# Mutating an antibody Fv against a phage side tail fibre repeat

The target was bacteriophage lambda Stf, side tail fibre-repeat-2, from an uncultured Caudovirales phage.

Target sequence: MASNSQIAFTPLGDTLLVPAAAVASTGLQAPVYAKFDGQNVGQYRVINNGLNTVFLGTGPTAAIAEANAVAPAAGVPSAAIVLVPGTVEVLRFGAGTFFSGLAAAATTVFILPGQGI

Starting Fv, numbered sequentially along each chain: VH: QVQLVQSGAEVKKPGASVKVSCKGSGYTFYLHELHWVRQAPGQRLEWIGEILVIYGKPKYNQKFKGRVTLTVDISASTAYMELSSLRSEDTAVYYCARYVLSDDAGDYFDIWGQGTLVTVSS VL: DVVMTQSPLSLPVTPGEPASISCRSSQSVVAAFGKTYLNWYLQKPGQSPQLLIYGASNRFSGVPDRFSGSGSGTDFTLKISRVEAEDVGVYYCMQGLKPPYTFGQGTKVEIK

Here is the predicted structure of the unmutated complex.
């Protein structure tokens, strides 16, 4: 049933667990394995496996990812990616991007590097 | 039963190093951060640092940076704190504590090790 | 560093009477979403600390309901409605928002 326009996502590394709570989590880098051939892996499958919206900060360093893990407010935009509960999306970032999660209560985000869409 | 069990008391001379172990049991060791806290005789509790166990990634109280090293051996469910260049003021009970991300409020330490007395005397 | 100041530092009590311990932080300990990173620990004689209250007012599992926490921002209070002999020890408030995490001086509760 390939006609439903789902392109297979090829996992190209291990899944990163990002624990999110009301303080931006320690910035964590997705694993990069030799099967990426040292290349820029541009895609990440991102899963919010919890009951709270996650504001996912990203960046080239742990500190930048942490600084970007901020909830947006009316008239005050944020660099965070908003992940509602149960979100499963493939998003494009630079290879080796750091991730930090912010949520109202304990929530887990899983991030898997790969390629496909 | 969730437990944190620490290594035994140590007596050291100034300038030496000490390595305290903290073995976790009854839970999935790498799903929690471990924190280290000390208490000098008659003094308040003092936070030393934390380690994100799953990735072995530490953060330190700047007061101790350069003298403290936090590590883990996940296969042994054991965390370690090494403090170097010991001084008499480092005499204290050293605790490890399990950190819990709250489902409903702020985060906390729910389980503490029994403590390890480190005595530094000339 | 966030300075945590407790009052009183010594609290002799008669069993069955109430006790109240104050904790003041030098900065707000409220994180995103209004989550308060203020905890109360009890260290009984010869023991490791044990959690009583987290998030300023949430009683930890197994803690008797005679213990209650209140406060917001920078001013917090731990109350024991009727002190029992098993409640003796040193009570510490702690902020867990800004590293280095810091504790109050402790309040020694003892039977007079």
């Amino acid at each position: 049933m390939a006609s439903n326009s789902q392109i297979a996502f090829t996992p190209l590394g291990d899944t990163l667990l990002v624990p999110a709570a009301a303080v931006a989590s320690t910035g964590l880098q997705a694993p990069v394995y030799a099967k990426f051939d040292g290349q820029n892996v541009g895609q990440y499958r991102v899963i919010n496996n919890g009951l709270n919206t996650v504001f996912l900060g990203t960046g080239p360093t742990a500190a930048i990812a942490e600084a970007n893990a901020v909830a947006p407010a009316a008239g005050v935009p944020s660099a965070a990616i908003v992940l509602v509960p149960g979100t499963v999306e493939v998003l494009r970032f630079g290879a080796g991007t750091f991730f930090s999660g912010l949520a109202a209560a304990a929530t887990t985000v899983f991030i898997l590097p790969g390629q496909g869409i | 039963q969730v437990q944190l069990v620490q290594s035994g008391a140590e007596v050291k001379k100034p300038g030496a190093s000490v390595k305290v172990s903290c073995k976790g049991s009854g839970y999935t060791f790498y799903l929690h951060e471990l924190h280290w806290v000390r208490q000098a005789p008659g003094q308040r509790l003092e936070w030393i640092g934390e380690i994100l166990v799953i990735y072995g990634k530490p953060k330190y109280n700047q007061k101790f940076k350069g003298r403290v090293t936090l590590t883990v051996d996940i296969s042994a469910s054991t965390a370690y704190m090494e403090l170097s260049s010991l001084r008499s003021e480092d005499t204290a009970v050293y605790y490890c504590a399990r950190y819990v991300l709250s489902d409903d409020a702020g985060d906390y330490f729910d389980i503490w090790g029994q403590g390890t007395l480190v005595t530094v005397s000339s | 560093d966030v300075v945590m100041t407790q009052s009183p530092l010594s609290l002799p009590v008669t069993p069955g009477e109430p006790a109240s311990i104050s904790c003041r932080s030098s900065q707000s300990v409220v994180a995103a979403f209004g989550k308060t990173y203020l905890n109360w620990y009890l260290q009984k004689p010869g023991q490791s600390p044990q959690l009583l209250i987290y998030g300023a007012s949430n009683r930890f599992s197994g803690v008797p309901d005679r213990f209650s926490g209140s406060g917001s921002g920078t001013d917090f209070t731990l109350k024991i409605s009727r002190v029992e002999a098993e409640d003796v020890g040193v009570y510490y408030c702690m902020q867990g928002l800004k590293p280095p995490y810091t504790f109050g001086q402790g309040t020694k509760v003892e039977i007079k």

All structures and binding effects described here came from computation rather than measurement.

## Design 1: heavy K59T

Heavy K59, in CDR-H2, became a short, branched threonine. The starting Fv could not be placed reliably on the target, so the lysine's partners were unknown. The design scored below the start. Its placement was also uncertain, leaving open whether the lost charge or the shorter reach mattered.

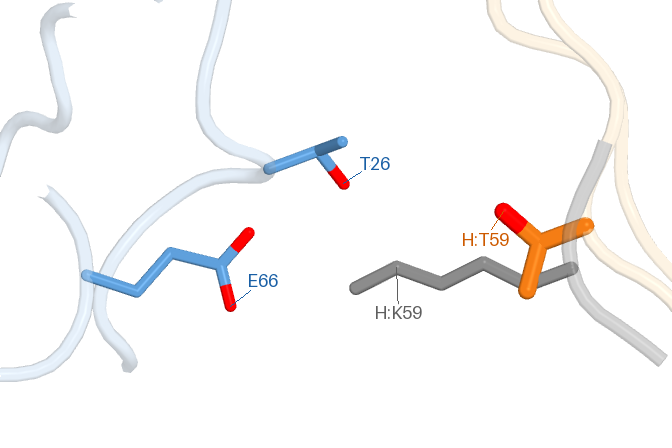
Heavy K59T is shown with the old side chain in gray, the new one in orange, and target T26 and E66 in blue. Throughout, dashed lines are the polar contacts of just the one model drawn; some don't hold up in repeat predictions, and the text doesn't count them.

## Design 2: heavy L52I

Heavy L52, another CDR-H2 residue without assignable contacts, was changed to isoleucine. This design was predicted to bind more weakly than the current lead, still the starting Fv. Isoleucine keeps leucine's size but branches closer to the backbone, so shape may have mattered, although no dependable complex showed how.

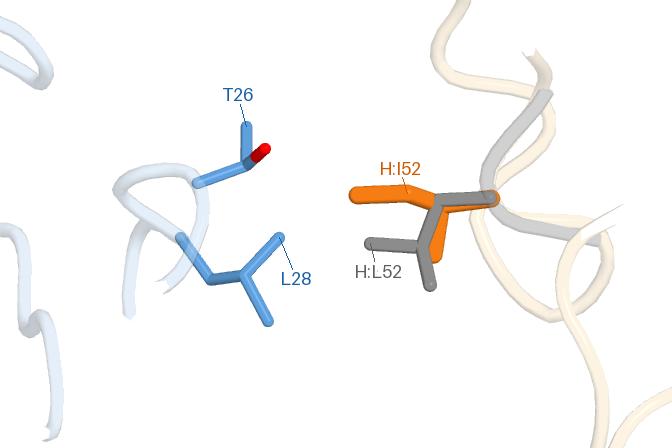
Heavy L52I appears with target T26 and L28.

## Design 3: light A31K

In CDR-L1, a long, charged lysine replaced light A31, whose partners were undefined. The result was expected to be a weaker binder than the current lead. No trustworthy contacts emerged to explain why.

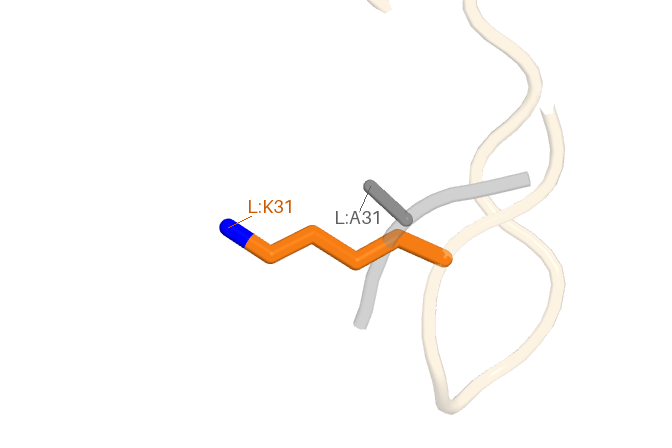
Light A31K is shown with the old binder laid onto the new pose and no target residue near enough to draw.

## Design 4: heavy K59Q

Heavy K59, still without known contacts, became glutamine, which is neutral but fairly long and able to form hydrogen bonds. The design was predicted to bind worse than the current lead. Its binding mode stayed unresolved, but together with threonine it suggested that polarity alone could not replace lysine.

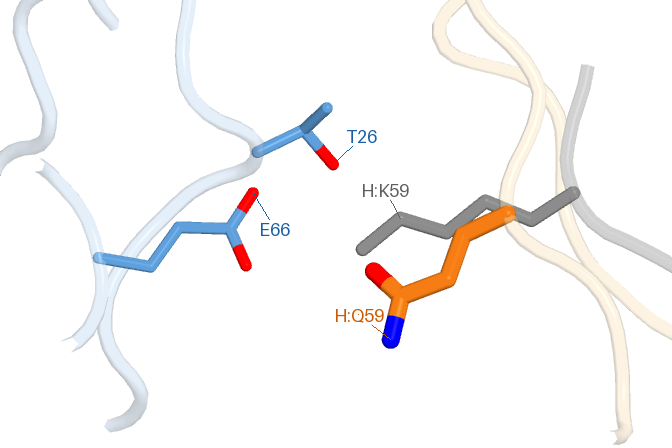
Heavy K59Q is drawn with target T26 and E66.

## Design 5: heavy D104F and light K35R

Heavy D104 in CDR-H3 traded an acid for an aromatic ring, while light K35 in CDR-L1 kept its positive charge as arginine. Neither original residue had an established partner. The pair scored below the current lead. With no reliable interface, and neither mutation tested alone, the loss could not be assigned.

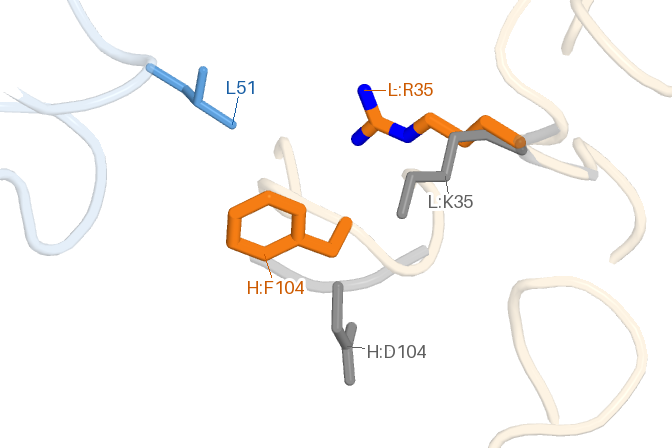
Light K35R and heavy D104F appear with target L51, the old binder overlaid on the new pose.

## Design 6: light F33M

Light F33, a CDR-L1 aromatic with undetermined contacts, became methionine. The mutant was predicted to bind more weakly than the current lead, and its docking remained ambiguous. Both side chains are hydrophobic, so the ring's flat, rigid shape may have been what was missed.

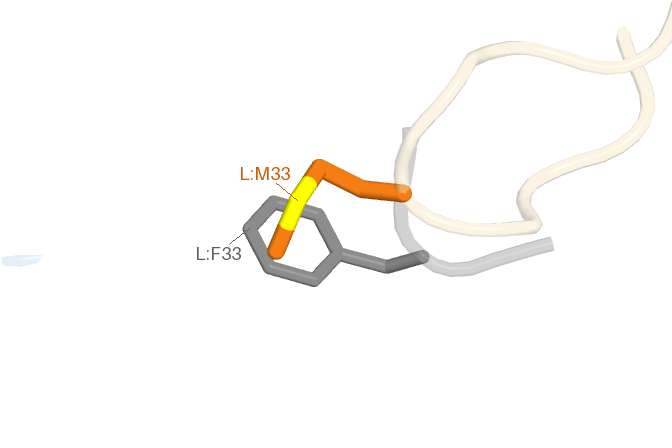
Light F33M is shown with the old binder superimposed on the new pose and no target residue within drawing range.

## Design 7: heavy L31F/D103I and light A32K

This design put a ring at heavy L31 in CDR-H1, a hydrophobic branch at heavy D103 in CDR-H3, and a positive charge at light A32 in CDR-L1. What the old residues touched was unknown. The combination was expected to be a weaker binder than the current lead. Its structure was too uncertain to supply a reason.

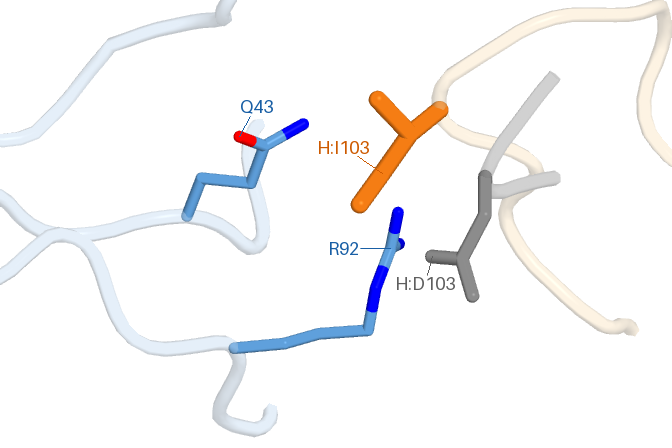
Heavy D103I appears with target Q43 and R92, the old binder laid onto the new pose.

## Design 8: heavy K59N

Heavy K59, its surroundings still unsettled, became the short amide asparagine. The design scored below the current lead and gave no interpretable contacts. Threonine, glutamine and asparagine had all fallen short, suggesting that this position benefited from lysine's length, its charge, or both.

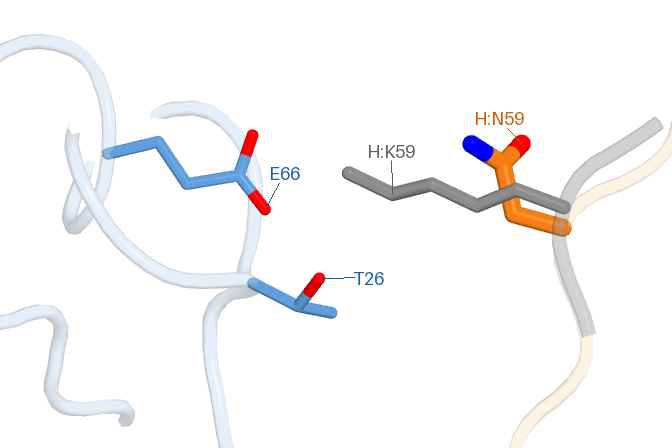
Heavy K59N is shown with target T26 and E66.

## Design 9: light L97W

Light L97 in CDR-L3, with no identified partner, became the much larger tryptophan. The mutant was predicted to bind worse than the current lead. Extra bulk can crowd neighbouring loops, but there was no credible complex in which to check that idea.

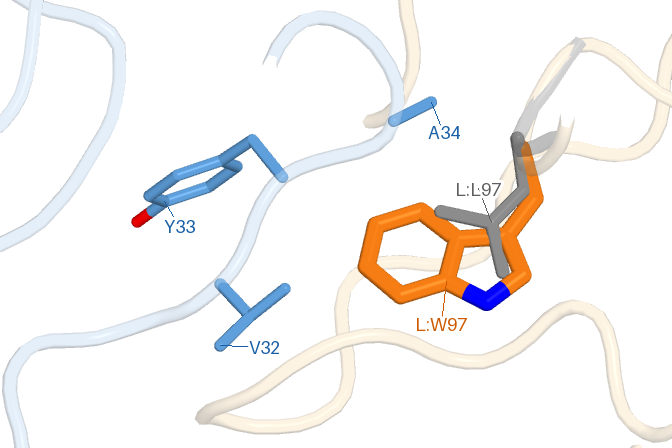
Light L97W appears with target V32, Y33 and A34, the old binder overlaid on the new pose.

## Design 10: light N58T

Light N58 in CDR-L2, likewise without defined contacts, became threonine, another small polar residue. This design scored above the starting Fv and became the current lead. The antibody could now be placed on the target, yet light T58 made no consistent contact with it. The contacts therefore did not explain the gain, which may have been indirect.

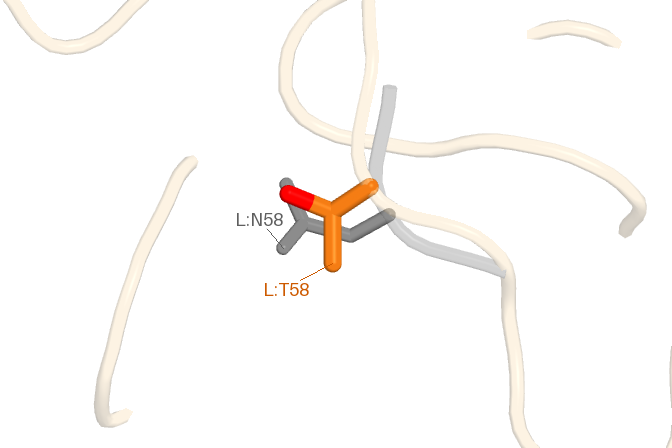
Light N58T is shown with no target residue close enough to draw.

## Design 11: heavy A105G and light T36I

With light N58T retained, heavy A105 in CDR-H3 lost its methyl group and light T36 in CDR-L1 became isoleucine. Neither old residue had touched the target consistently. The design was predicted to bind more tightly than the current lead, and both mutations were carried forward.

Heavy G105 grazed target A104 and A105, light I36 found no lasting partner, and heavy L101 lost its contact with target P19. Glycine's small size and backbone freedom may have let CDR-H3 settle beside the target's alanine-rich loop. The new contacts were faint, however, and neither mutation could be credited alone.

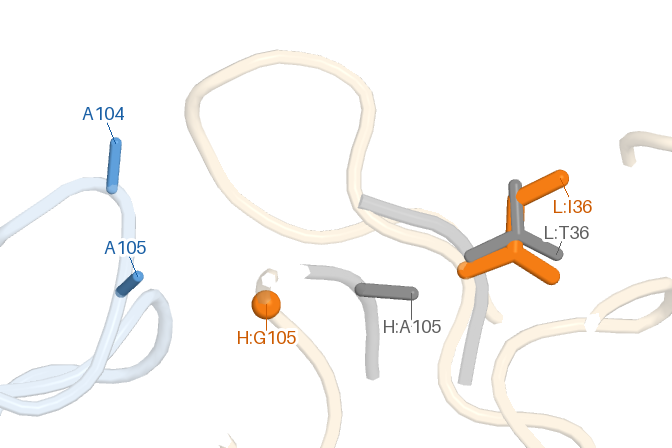
Heavy A105G and light T36I are drawn with target A104 and A105.

## Design 12: heavy L31M/K57G/L101I

Heavy L31, which had brushed target L17, became methionine. Heavy K57 in CDR-H2, which had lain against target T26 and hydrogen-bonded to the backbone of target G27, became glycine. Heavy L101 in CDR-H3, which had rested on target A21 and A106, became isoleucine.

The design scored far below the current lead, and its position on the target was no longer clear. Glycine has no side chain to supply lysine's packing or hydrogen bond, making heavy K57G a plausible cause. The other two mutations could also have contributed.

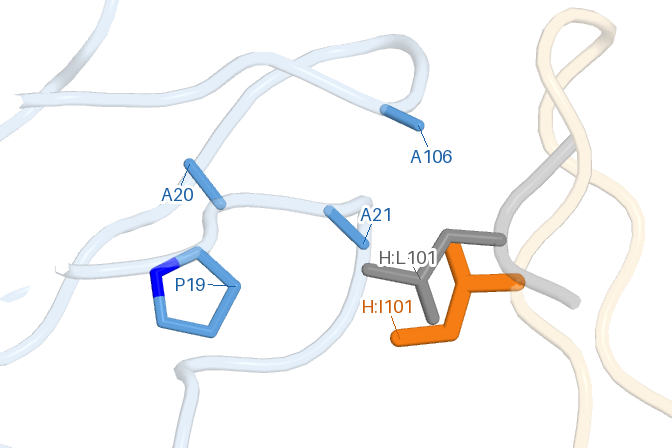
Heavy L101I appears with target P19, A20, A21 and A106.

## Design 13: heavy Y55F

Heavy Y55 in CDR-H2 had nestled against target L16 and L28 and hydrogen-bonded to the backbone of target L17, in a strand. Phenylalanine kept the ring and removed only the hydroxyl. The mutant was expected to be a far weaker binder than the current lead, and no reliable binding mode remained.

This single change pointed to the hydroxyl as an anchor. Hydrophobic packing tolerates some sliding, whereas a hydrogen bond needs a particular distance and direction, so the bond may have held CDR-H2 in register with the strand.

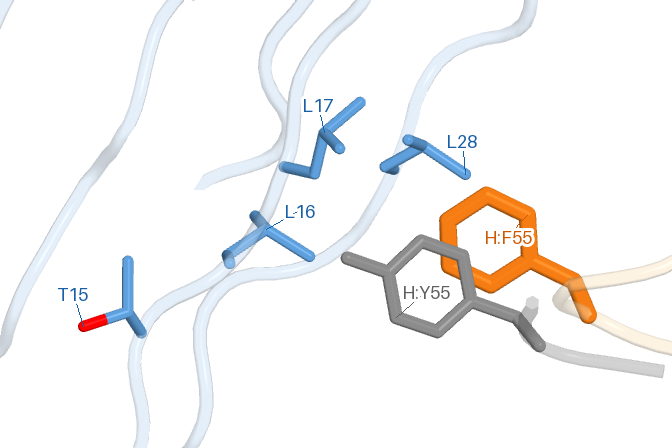
Heavy Y55F is shown with target T15, L16, L17 and L28.

## Design 14: heavy Y55R and light F33L

Arginine replaced heavy Y55, with its leucine contacts and backbone hydrogen bond, and leucine replaced light F33. In the current lead, light F33 had sat in a hydrophobic patch formed by target A22, F55, A71, L102, A103 and A104. The design was predicted to bind far worse than that lead and could not be placed with confidence.

Arginine can donate hydrogen bonds, but its charge probably suited the target leucines poorly. Leucine at light 33, like methionine earlier, may have covered the patch less well than a ring. Each mutation's share of the loss was unknown.

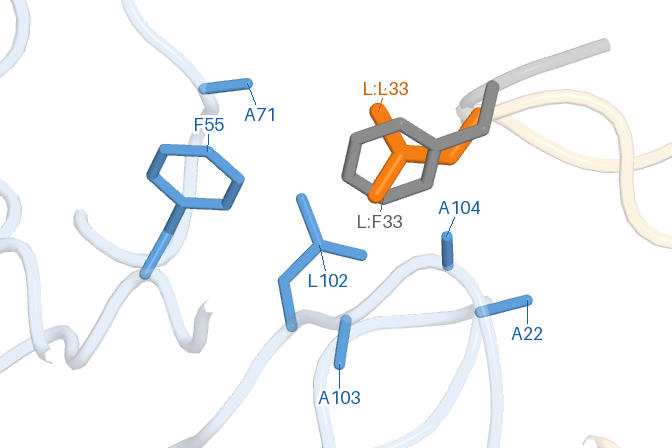
Light F33L appears with target A22, F55, A71, L102, A103 and A104.

## Design 15: heavy L101K/D107M and light Y37M

In CDR-H3, lysine replaced heavy L101, which had contacted target A21 and A106, and methionine replaced heavy D107, which had only skimmed target A21. Methionine also replaced light Y37 in CDR-L1, which had lain against target A22 and V23 and hydrogen-bonded to the A22 backbone. The design was predicted to bind better than the current lead and took its place.

Heavy K101 stayed against target A21 and gained a hydrogen bond to the backbone of target P19. Heavy M107 pressed against target A21 and V23. Light M37 only just reached target V23, and light K35 lost its contact with target A104.

Lysine's hydrocarbon stem can pack while its tip reaches a backbone carbonyl, and methionine plausibly suited this nonpolar loop better than aspartate. Those gains may have outweighed the lost tyrosine contacts, although the three mutations were never separated.

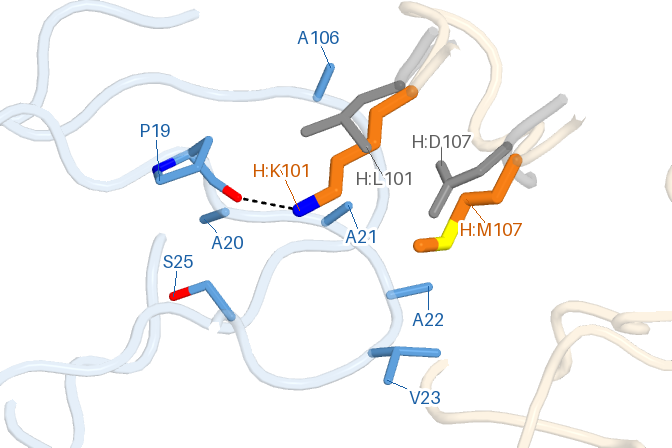
Heavy L101K/D107M is shown with target residues including P19, A21, V23 and A106.

## The final design

Design 15 was the best overall, carrying heavy L101K/A105G/D107M and light T36I/Y37M/N58T. It scored far above the start, and its interface was predicted with moderate confidence.

Final sequence: VH: QVQLVQSGAEVKKPGASVKVSCKGSGYTFYLHELHWVRQAPGQRLEWIGEILVIYGKPKYNQKFKGRVTLTVDISASTAYMELSSLRSEDTAVYYCARYVKSDDGGMYFDIWGQGTLVTVSS VL: DVVMTQSPLSLPVTPGEPASISCRSSQSVVAAFGKIMLNWYLQKPGQSPQLLIYGASTRFSGVPDRFSGSGSGTDFTLKISRVEAEDVGVYYCMQGLKPPYTFGQGTKVEIK

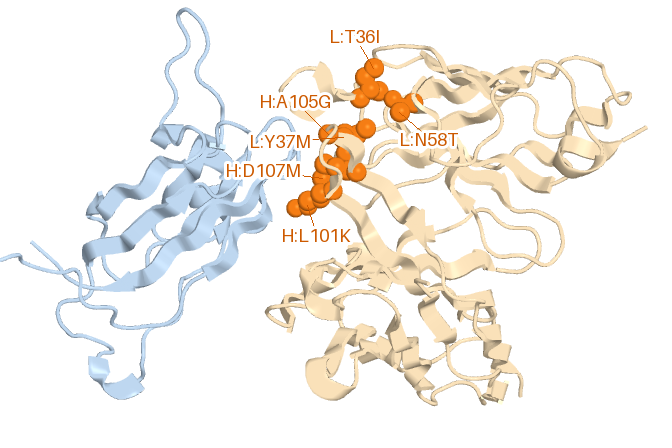
The whole final complex is shown with the target in pale blue, the binder in pale orange, and side chains that differ from the start as orange spheres.

## What this target wanted from a binder

The predictions favored nonpolar packing combined with hydrogen bonds to the target's backbone. In CDR-H2, that meant tyrosine at heavy 55, with hydrophobic heavy L52 and I54 against target L28 and L17, respectively. The long lysines heavy K57 and K59 both lay against target T26, the first bonding to the target G27 backbone and the second to T26.

In CDR-L1, they favored an aromatic ring at light 33 for the patch around target F55 and L102. Light A31 and K35 contacted target A22, while light A32 touched target L102 and shared a main-chain hydrogen bond with target A22. In CDR-H3, the favored combination had a long hydrogen-bond donor at heavy 101, glycine at heavy 105 and a flexible hydrophobic residue at heavy 107, with heavy S102 bonded backbone to backbone with target A106.

The predictions argued most clearly against removing the heavy Y55 hydroxyl. Shorter neutral residues at heavy 59, heavy L52I, and light A31K, F33M or L97W were also disfavored individually, though only while the binding mode was uncertain. Stripping the heavy K57 side chain looked worth avoiding too, on the evidence of one combined design.